The target is the SprT-like protein of Lactiplantibacillus plantarum.

Target sequence: MTDLELQQLVATISMHDFHRPFQHRAYFNARLRTTGGRYQLASHDIDINPKMLTDFDEATLIGVIKHELCHYHLHLTKRGYRHRDADFKRLLAQVGGSRYAPAPKQATARPYRYIYECQRCGRRYYRKRRMDTRRYTCGRCQGPIKLV

Starting minibinder sequence: MIEEIEKMIKEKKEFRAEIAKLLEYLAKKGLDPEVADILFKIFLKTIKEINILEELLKEEKEEEEAKKQ

The two are predicted to dock like this:
Amino acid sequence: MTDLELQQLVATISMHDFHRPFQHRAYFNARLRTTGGRYQLASHDIDINPKMLTDFDEATLIGVIKHELCHYHLHLTKRGYRHRDADFKRLLAQVGGSRYAPAPKQATARPYRYIYECQRCGRRYYRKRRMDTRRYTCGRCQGPIKLV
Amino acid sequence: MIEEIEKMIKEKKEFRAEIAKLLEYLAKKGLDPEVADILFKIFLKTIKEINILEELLKEEKEEEEAKKQ
């Protein structure tokens, strides 16, 4: 997903779930390490951790977007926009946004179901679907690959 | 197979963009909130489908890299 596609997604959610236009910038920021996204008070821009989509899924991304849009719309309309404020809690529940950023990457949070390991060089291959290890070898050293 | 998946992704991205245009139109005119809800569900489902296909494309490319050389 590109920054332009993210901009469209944020704008579409804002109109559909908040009934107000999103009038600032939305973009991915790979420098975000531990947070899923930010609403920037000075610029009114929203930046999103790309790992919310790549390490999780589209539902996780959308939940983070809704969370940041709660800050955005409440702040611009001079309402309680902080996590502890009653206005924020009510709006977040109404739109079905994520209350907290997703936990740091864990084995259970991985999108992969299968881990293959080269028996010669130890390189790992992460897959969502099973791979036929009879037909495939390690792309680095051509050694045999086994399911871990 | 990779080219077929890439074509499917392109077609679904084009479809998603058209749905976004319809949603914008309905919102600007204040028209048909029930139709807008249906289109929004279709829009979100299309995003999910694109994500699944992009992951499948990644797996196909990685599988091809792992082929016997």
């Amino acid at each position: 997903m590109t920054d332009l596609e993210l901009q469209q997604l944020v704008a579409t959610i804002s109109m559909h779930d908040f009934h107000r236009p999103f009038q600032h910038r939305a973009y991915f920021n790979a420098r975000l390490r531990t947070t899923g996204g930010r609403y920037q008070l000075a610029s009114h821009d929203i930046d999103i951790n790309p790992k919310m989509l790549t390490d999780f899924d589209e539902a996780t991304l959308i939940g983070v977007i809704k969370h940041e849009l709660c800050h955005y719309h409440l702040h611009l309309t001079k309402r309680g926009y902080r996590h502890r404020d009653a206005d924020f809690k009510r709006l977040l529940a109404q739109v079905g946004g994520s209350r907290y950023a997703p936990a740091p990457k864990q084995a259970t949070a991985r999108p992969y179901r299968y881990i293959y390991e080269c028996q010669r060089c130890g390189r790992r291959y992460y897959r969502k679907r099973r791979m036929d290890t009879r037909r495939y070898t390690c792309g680095r050293c051509q050694g045999p690959i086994k399911l871990v | 197979m990779i080219e077929e998946i890439e074509k499917m992704i392109k077609e679904k991205k084009e479809f998603r963009a058209e749905i976004a245009k319809l949603l914008e139109y309905l919102a600007k005119k204040g028209l048909d909130p029930e139709v807008a809800d249906i289109l929004f569900k279709i829009f979100l489902k299309t995003i999910k489908e694109i994500n699944i296909l992009e992951e499948l494309l990644k797996e196909e490319k990685e599988e091809e890299e792992a082929k016997k050389q």

Every structure and binding outcome here is computed, and none is measured.

## Trial 1: Position 24

Problem: Is the Glu24Tyr variant a weaker or stronger partner for the target than the starting binder?

Solution: Far weaker, the prediction says. Glu24, on the binder's first helix, has no steady target contact, so no lost interaction explains why the tyrosine variant cannot be placed reliably. The starting design remains the parent, meaning the best design so far.

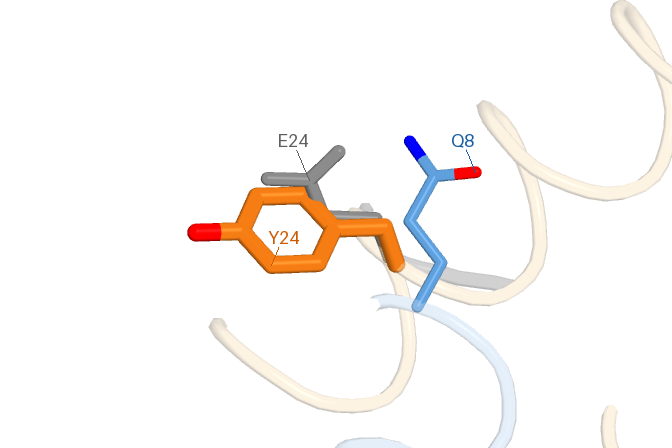
Glu24Tyr near target Gln8, with the old binder laid onto the new pose, the old side chain gray, the new one orange and target residues blue. Here and below, any dashes link polar atoms that lie close in one sampled model; only those that persist from model to model count as bonds in the text.

## Trial 2: Position 17

Problem: With Ala17Asn, is binding tightened or loosened?

Solution: Greatly tightened, as modelled. Alanine makes no steady contact from the first helix, whereas asparagine's amide hydrogen-bonds to target Gln8. The binder shifts, and its Arg16 also bonds to Gln8. These bonds plausibly outweigh the packing lost at target Met15 and Glu58. Ala17Asn is carried forward.

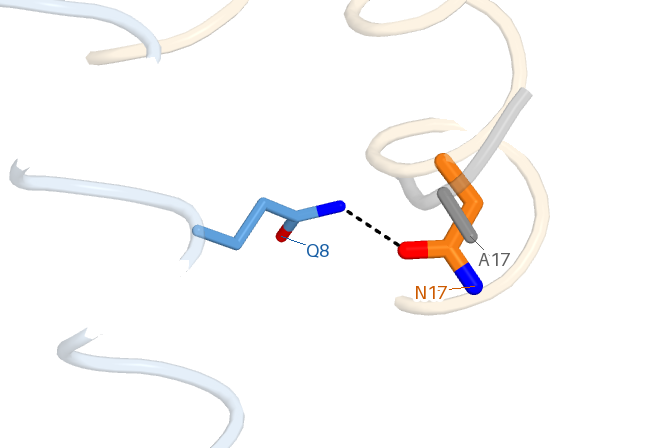
Ala17Asn beside target Gln8.

## Trial 3: Positions 13 and 54

Problem: Does the Lys13Tyr and Glu54Trp variant bind less or more avidly than the parent?

Solution: Much less avidly, by prediction. Binder Lys13 forms a salt bridge with target Glu5, while binder Glu54 puts a like charge nearby. With both aromatic, no dependable pose emerges. Losing the bridge may matter, but the two effects cannot be separated. The parent stays.

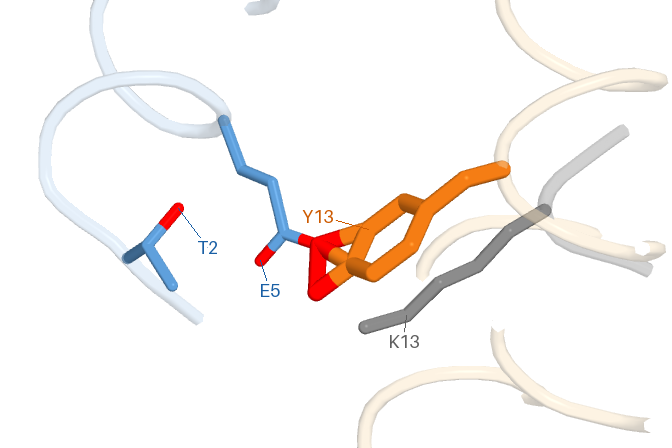
Lys13Tyr with target Thr2 and Glu5.

## Trial 4: Position 59

Problem: Assume Glu59Lys is introduced. Is binding predicted to drop?

Solution: No, it is predicted to stay about level. Glu59, on the binder's second helix, only grazes target Arg113 and Lys128, and lysine finds no steady partner, so there seems little to lose. The replacement is not kept.

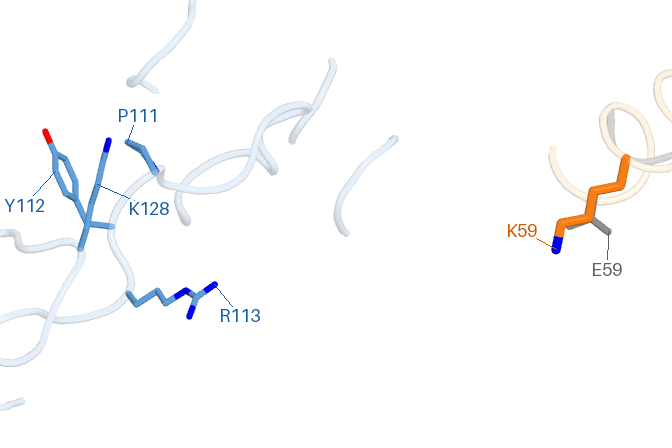
Glu59Lys near target Arg113 and Lys128.

## Trial 5: Position 51

Problem: Is the Asn51Gln variant a weaker or stronger partner?

Solution: Weaker, in the model. From the second helix, binder Asn51 rests against target Leu53 and hydrogen-bonds to target Glu58. Glutamine keeps the packing but loses the bond, perhaps because its extra methylene misplaces the amide. Asn51 stays.

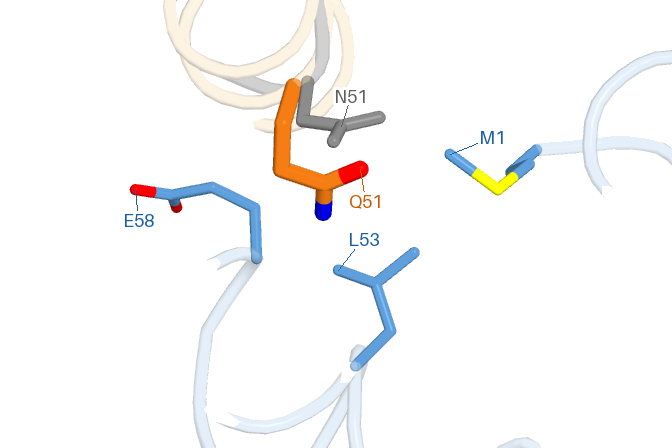
Asn51Gln with target Leu53 and Glu58.

## Trial 6: Position 16

Problem: With Arg16Lys, is binding tightened or loosened?

Solution: Loosened, by the look of the prediction. Binder Arg16 lies against target Glu5, forms a salt bridge with it and hydrogen-bonds to target Gln8. Lysine retains only the Gln8 bond. Arginine's broad guanidinium group probably serves both neighbors better than a single amine can, and the parent keeps it.

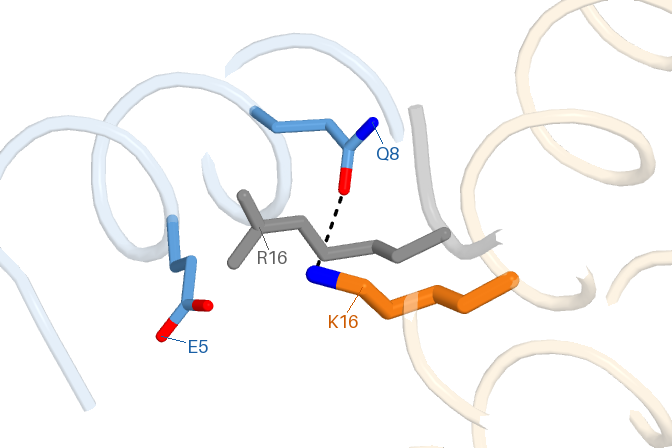
Arg16Lys with target Glu5 and Gln8.

## Trial 7: Position 47

Problem: Can you tell whether the Ile47His variant binds less or more avidly than the parent?

Solution: Far less avidly, as computed. Ile47, on the binder's second helix, just brushes target Met1, Leu9 and Glu58, yet the histidine variant has no reliable placement. A polar ring may suit this partly hydrophobic spot poorly, though such light contacts hardly explain so large a loss. Ile47 stays.

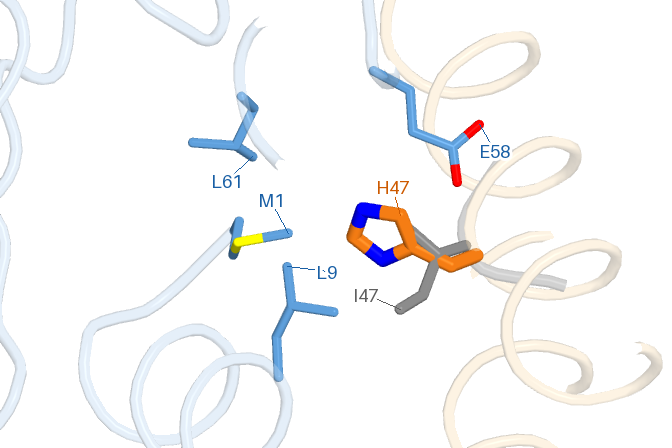
Ile47His near target Met1, Leu9 and Glu58, with the old binder laid onto the new pose.

## Trial 8: Positions 48 and 51

Problem: Assume Lys48Glu and Asn51Lys are introduced together. Is binding predicted to drop?

Solution: Yes, it is predicted to drop sharply. Binder Lys48 leans on target Glu58, whereas glutamate makes a backbone hydrogen bond there but brings two negative charges together. Binder Lys51 still packs against target Leu53, trading the Glu58 bond for one to the Leu53 backbone. Repulsion is a plausible cause, but either replacement could contribute. Neither is kept.

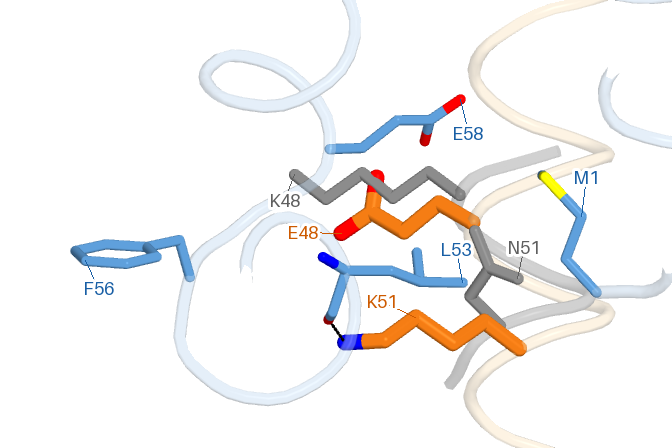
Lys48Glu and Asn51Lys with target Leu53 and Glu58.

## Trial 9: Position 51

Problem: Does Asn51Tyr make a weaker or stronger partner?

Solution: Weaker, the model suggests. Tyrosine keeps the packing against target Leu53 and bonds to its backbone, but gives up asparagine's bond to target Glu58. As with glutamine, a longer side chain seems to fit less well, even though binder Lys48 now forms a salt bridge with Glu58. The parent stands.

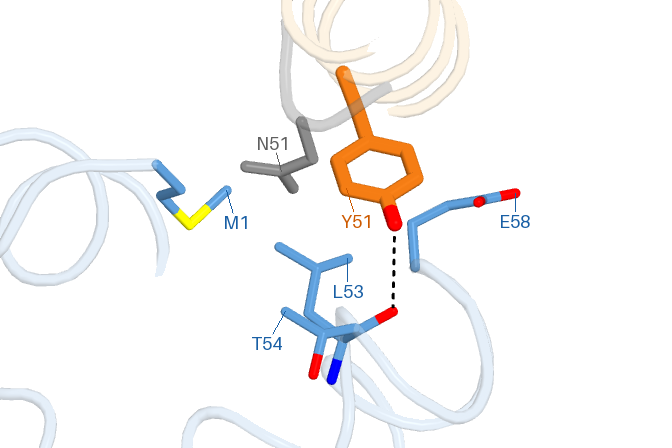
Asn51Tyr with target Leu53 and Glu58.

## Trial 10: Position 66

Problem: With Ala66Lys, is binding tightened or loosened?

Solution: Seemingly neither, as predicted binding hardly moves. At this far end of the binder's second helix, neither alanine nor lysine holds a steady target contact, so the added charge presumably goes unused. Ala66 stays.

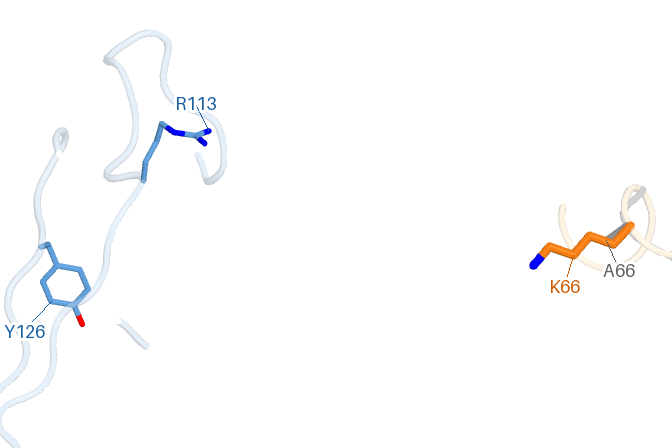
Ala66Lys with target Arg113 and Tyr126.

## Trial 11: Positions 24 and 28

Problem: Does the Glu24Tyr and Lys28Ala variant bind less or more avidly than the parent?

Solution: More avidly, by prediction. Neither old residue has a steady contact. Now binder Tyr24 covers target Ala11 and Met15, and binder Ala28 also meets Met15. In the shifted pose, binder Leu23 reaches target Thr12 and binder Ala27 reaches Met15. Burying this nonpolar stretch of target helix probably helps.

Glu24Tyr alone fares badly in trial 1. Shortening residue 28 may make room for the ring, but this parent also carries Asn17, so the cause is not isolated. Both replacements are carried forward.

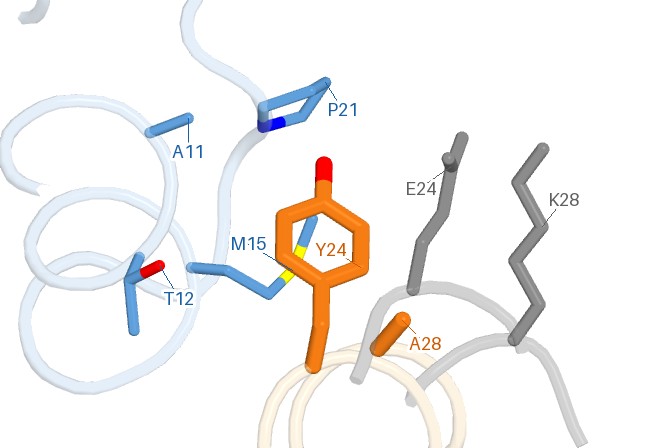
Glu24Tyr and Lys28Ala with target Ala11, Thr12 and Met15.

## Trial 12: Positions 13 and 28

Problem: Suppose Lys13Tyr and Ala28Glu are introduced. Is binding predicted to drop?

Solution: Yes, a steep drop is predicted, with no trustworthy pose. The pair removes the lysine that bridges to target Glu5 and puts a charge where alanine meets target Met15. Either could be costly, and neither is kept.

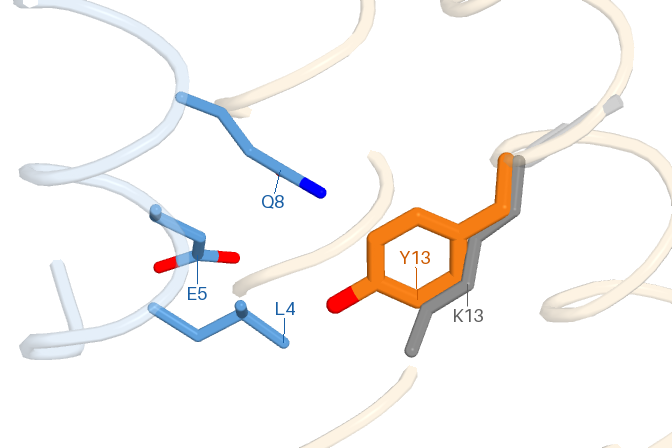
Lys13Tyr near target Leu4, Glu5 and Gln8, with the old binder laid onto the new pose.

## Trial 13: Positions 17 and 20

Problem: Is the Asn17Tyr and Ala20Tyr variant a weaker or stronger partner?

Solution: Much weaker, as modelled. Binder Tyr20 presses against target Gln8, which alanine only skims, but Tyr17 scarcely reaches it. The Gln8 hydrogen bonds from binder positions 16 and 17 both vanish, and extra packing appears a poor substitute. The parent is unchanged.

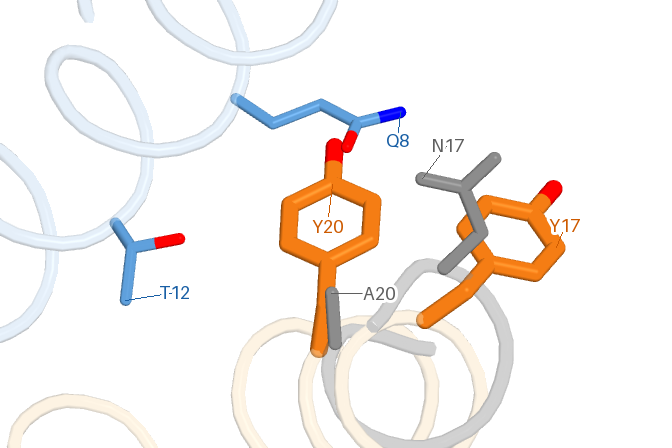
Asn17Tyr and Ala20Tyr with target Gln8 and Thr12.

## Trial 14: Position 17

Problem: With Asn17Leu, is binding tightened or loosened?

Solution: Greatly loosened, according to the prediction. Leucine resembles asparagine in size, but its side chain cannot hydrogen-bond and merely grazes target Gln8. Binder Arg16 again loses its Gln8 bond. Taken with alanine and tyrosine, this suggests that position 17 needs the amide's chemistry more than bulk. Asn17 stays.

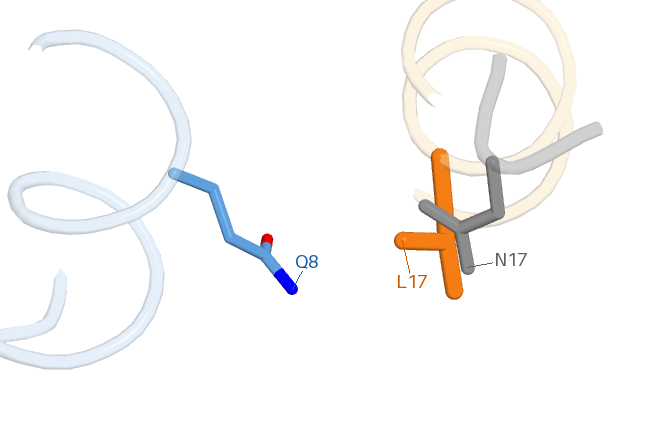
Asn17Leu beside target Gln8.

## Trial 15: Position 59

Problem: Would you say that Glu59Lys makes the current parent bind less or more avidly?

Solution: Less avidly, as computed. Binder Glu59 now has a salt bridge with target Arg129, in a loop, and lysine makes no steady contact. The pose shifts too: binder Tyr24 gains contacts while positions 23, 27 and 28 lose theirs. Unlike in trial 4, there is a bridge to break, which may explain the difference. Glu59 stays.

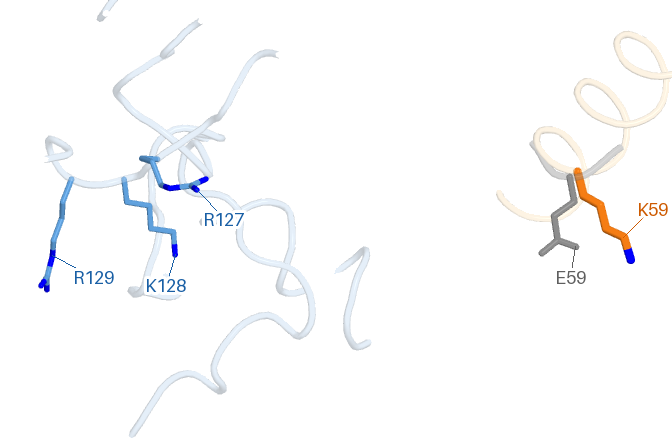
Glu59Lys with target Arg127, Lys128 and Arg129.

## Trial 16: Position 23

Problem: Assume Leu23Thr is introduced. Is binding predicted to drop?

Solution: No, it is predicted to rise slightly. Both side chains sit against target Thr12 from the binder's first helix. The smaller, more polar threonine may suit that neighbor, but the contacts show no clear reason. Leu23Thr is carried forward.

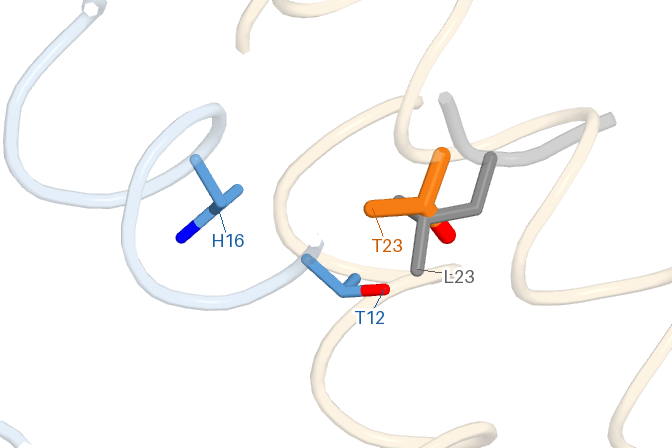
Leu23Thr with target Thr12 and His16.

## Trial 17: Position 66

Problem: Is the Ala66Ser variant a weaker or stronger partner?

Solution: Apparently neither, in the model. In this parent, binder Ala66 rests on target Tyr136. Serine loses that contact, while binder Asn51 recovers a hydrogen bond to target Glu58 that the parent now lacks. The changes may offset each other, and Ala66 stays.

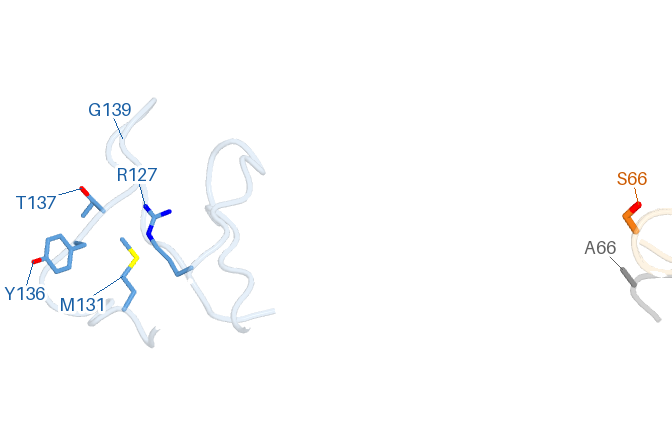
Ala66Ser near target Arg127, Tyr136 and Thr137.

## Trial 18: Positions 36 and 40

Problem: With Ala36Leu and Phe40Thr, is binding tightened or loosened?

Solution: Severely loosened, by prediction, and the variant cannot be placed with confidence. On the binder's second helix, Phe40 spans target Thr12, Ile13, His16 and Asp17, while Ala36 lightly touches His16. Threonine probably cannot cover that surface, and leucine may crowd its edge, but their effects are not separated. Neither is kept.

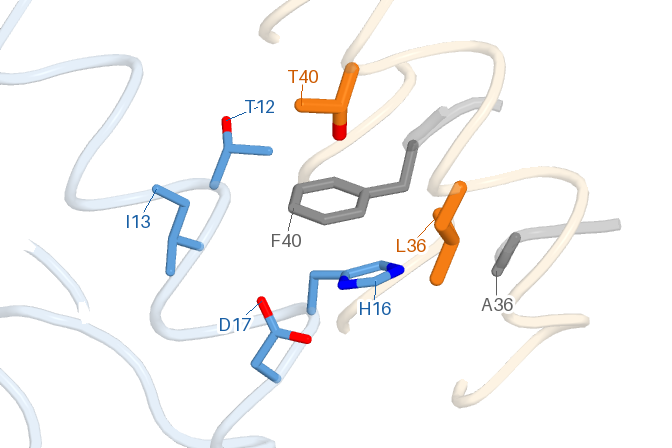
Ala36Leu and Phe40Thr with target Thr12, Ile13, His16 and Asp17.

## What the target wants

The best design comes from trial 16 and carries Ala17Asn, Leu23Thr, Glu24Tyr and Lys28Ala. It is predicted to bind far better than the start, through a confidently modelled interface.

Final sequence: MIEEIEKMIKEKKEFRNEIAKLTYYLAAKGLDPEVADILFKIFLKTIKEINILEELLKEEKEEEEAKKQ

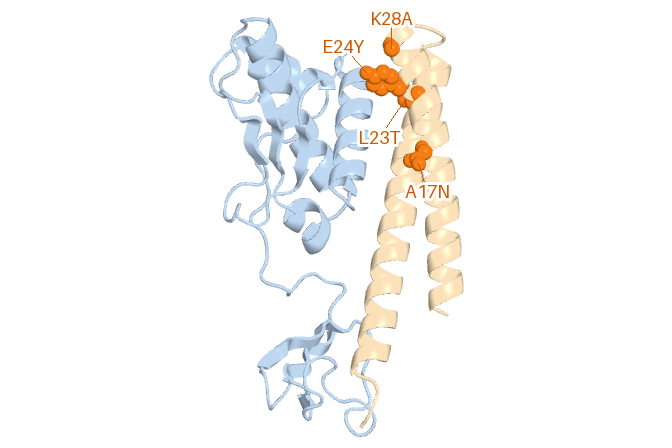
The final complex, with the target pale blue, the binder pale orange and side chains that differ from the start as orange spheres.

On the binder's first helix, the predictions favor Arg16 and Asn17 as hydrogen-bond partners for target Gln8, with positive charges at 13 and 16 facing target Glu5. They also favor Tyr24 together with a small Ala28 over target Ala11 and Met15 and, slightly, Thr23 against target Thr12.

On the second helix, they favor keeping hydrophobic Ile47, compact Asn51 and acidic Glu59, which lies with binder Glu55 and Glu62 along the target's basic stretch from Arg127 to Arg129. Binder Phe40 and Phe43 cover the target helix around Thr12, and binder Lys48 meets target Glu58, although none of these three, nor Lys13, is tested alone.

The predictions disfavor trading polar partners for bulk, making position 47 polar, and introducing like charges opposite target Glu58 or Arg129. They also favor judging each replacement in its current parent, since the same change can fare differently once other residues and the pose have changed.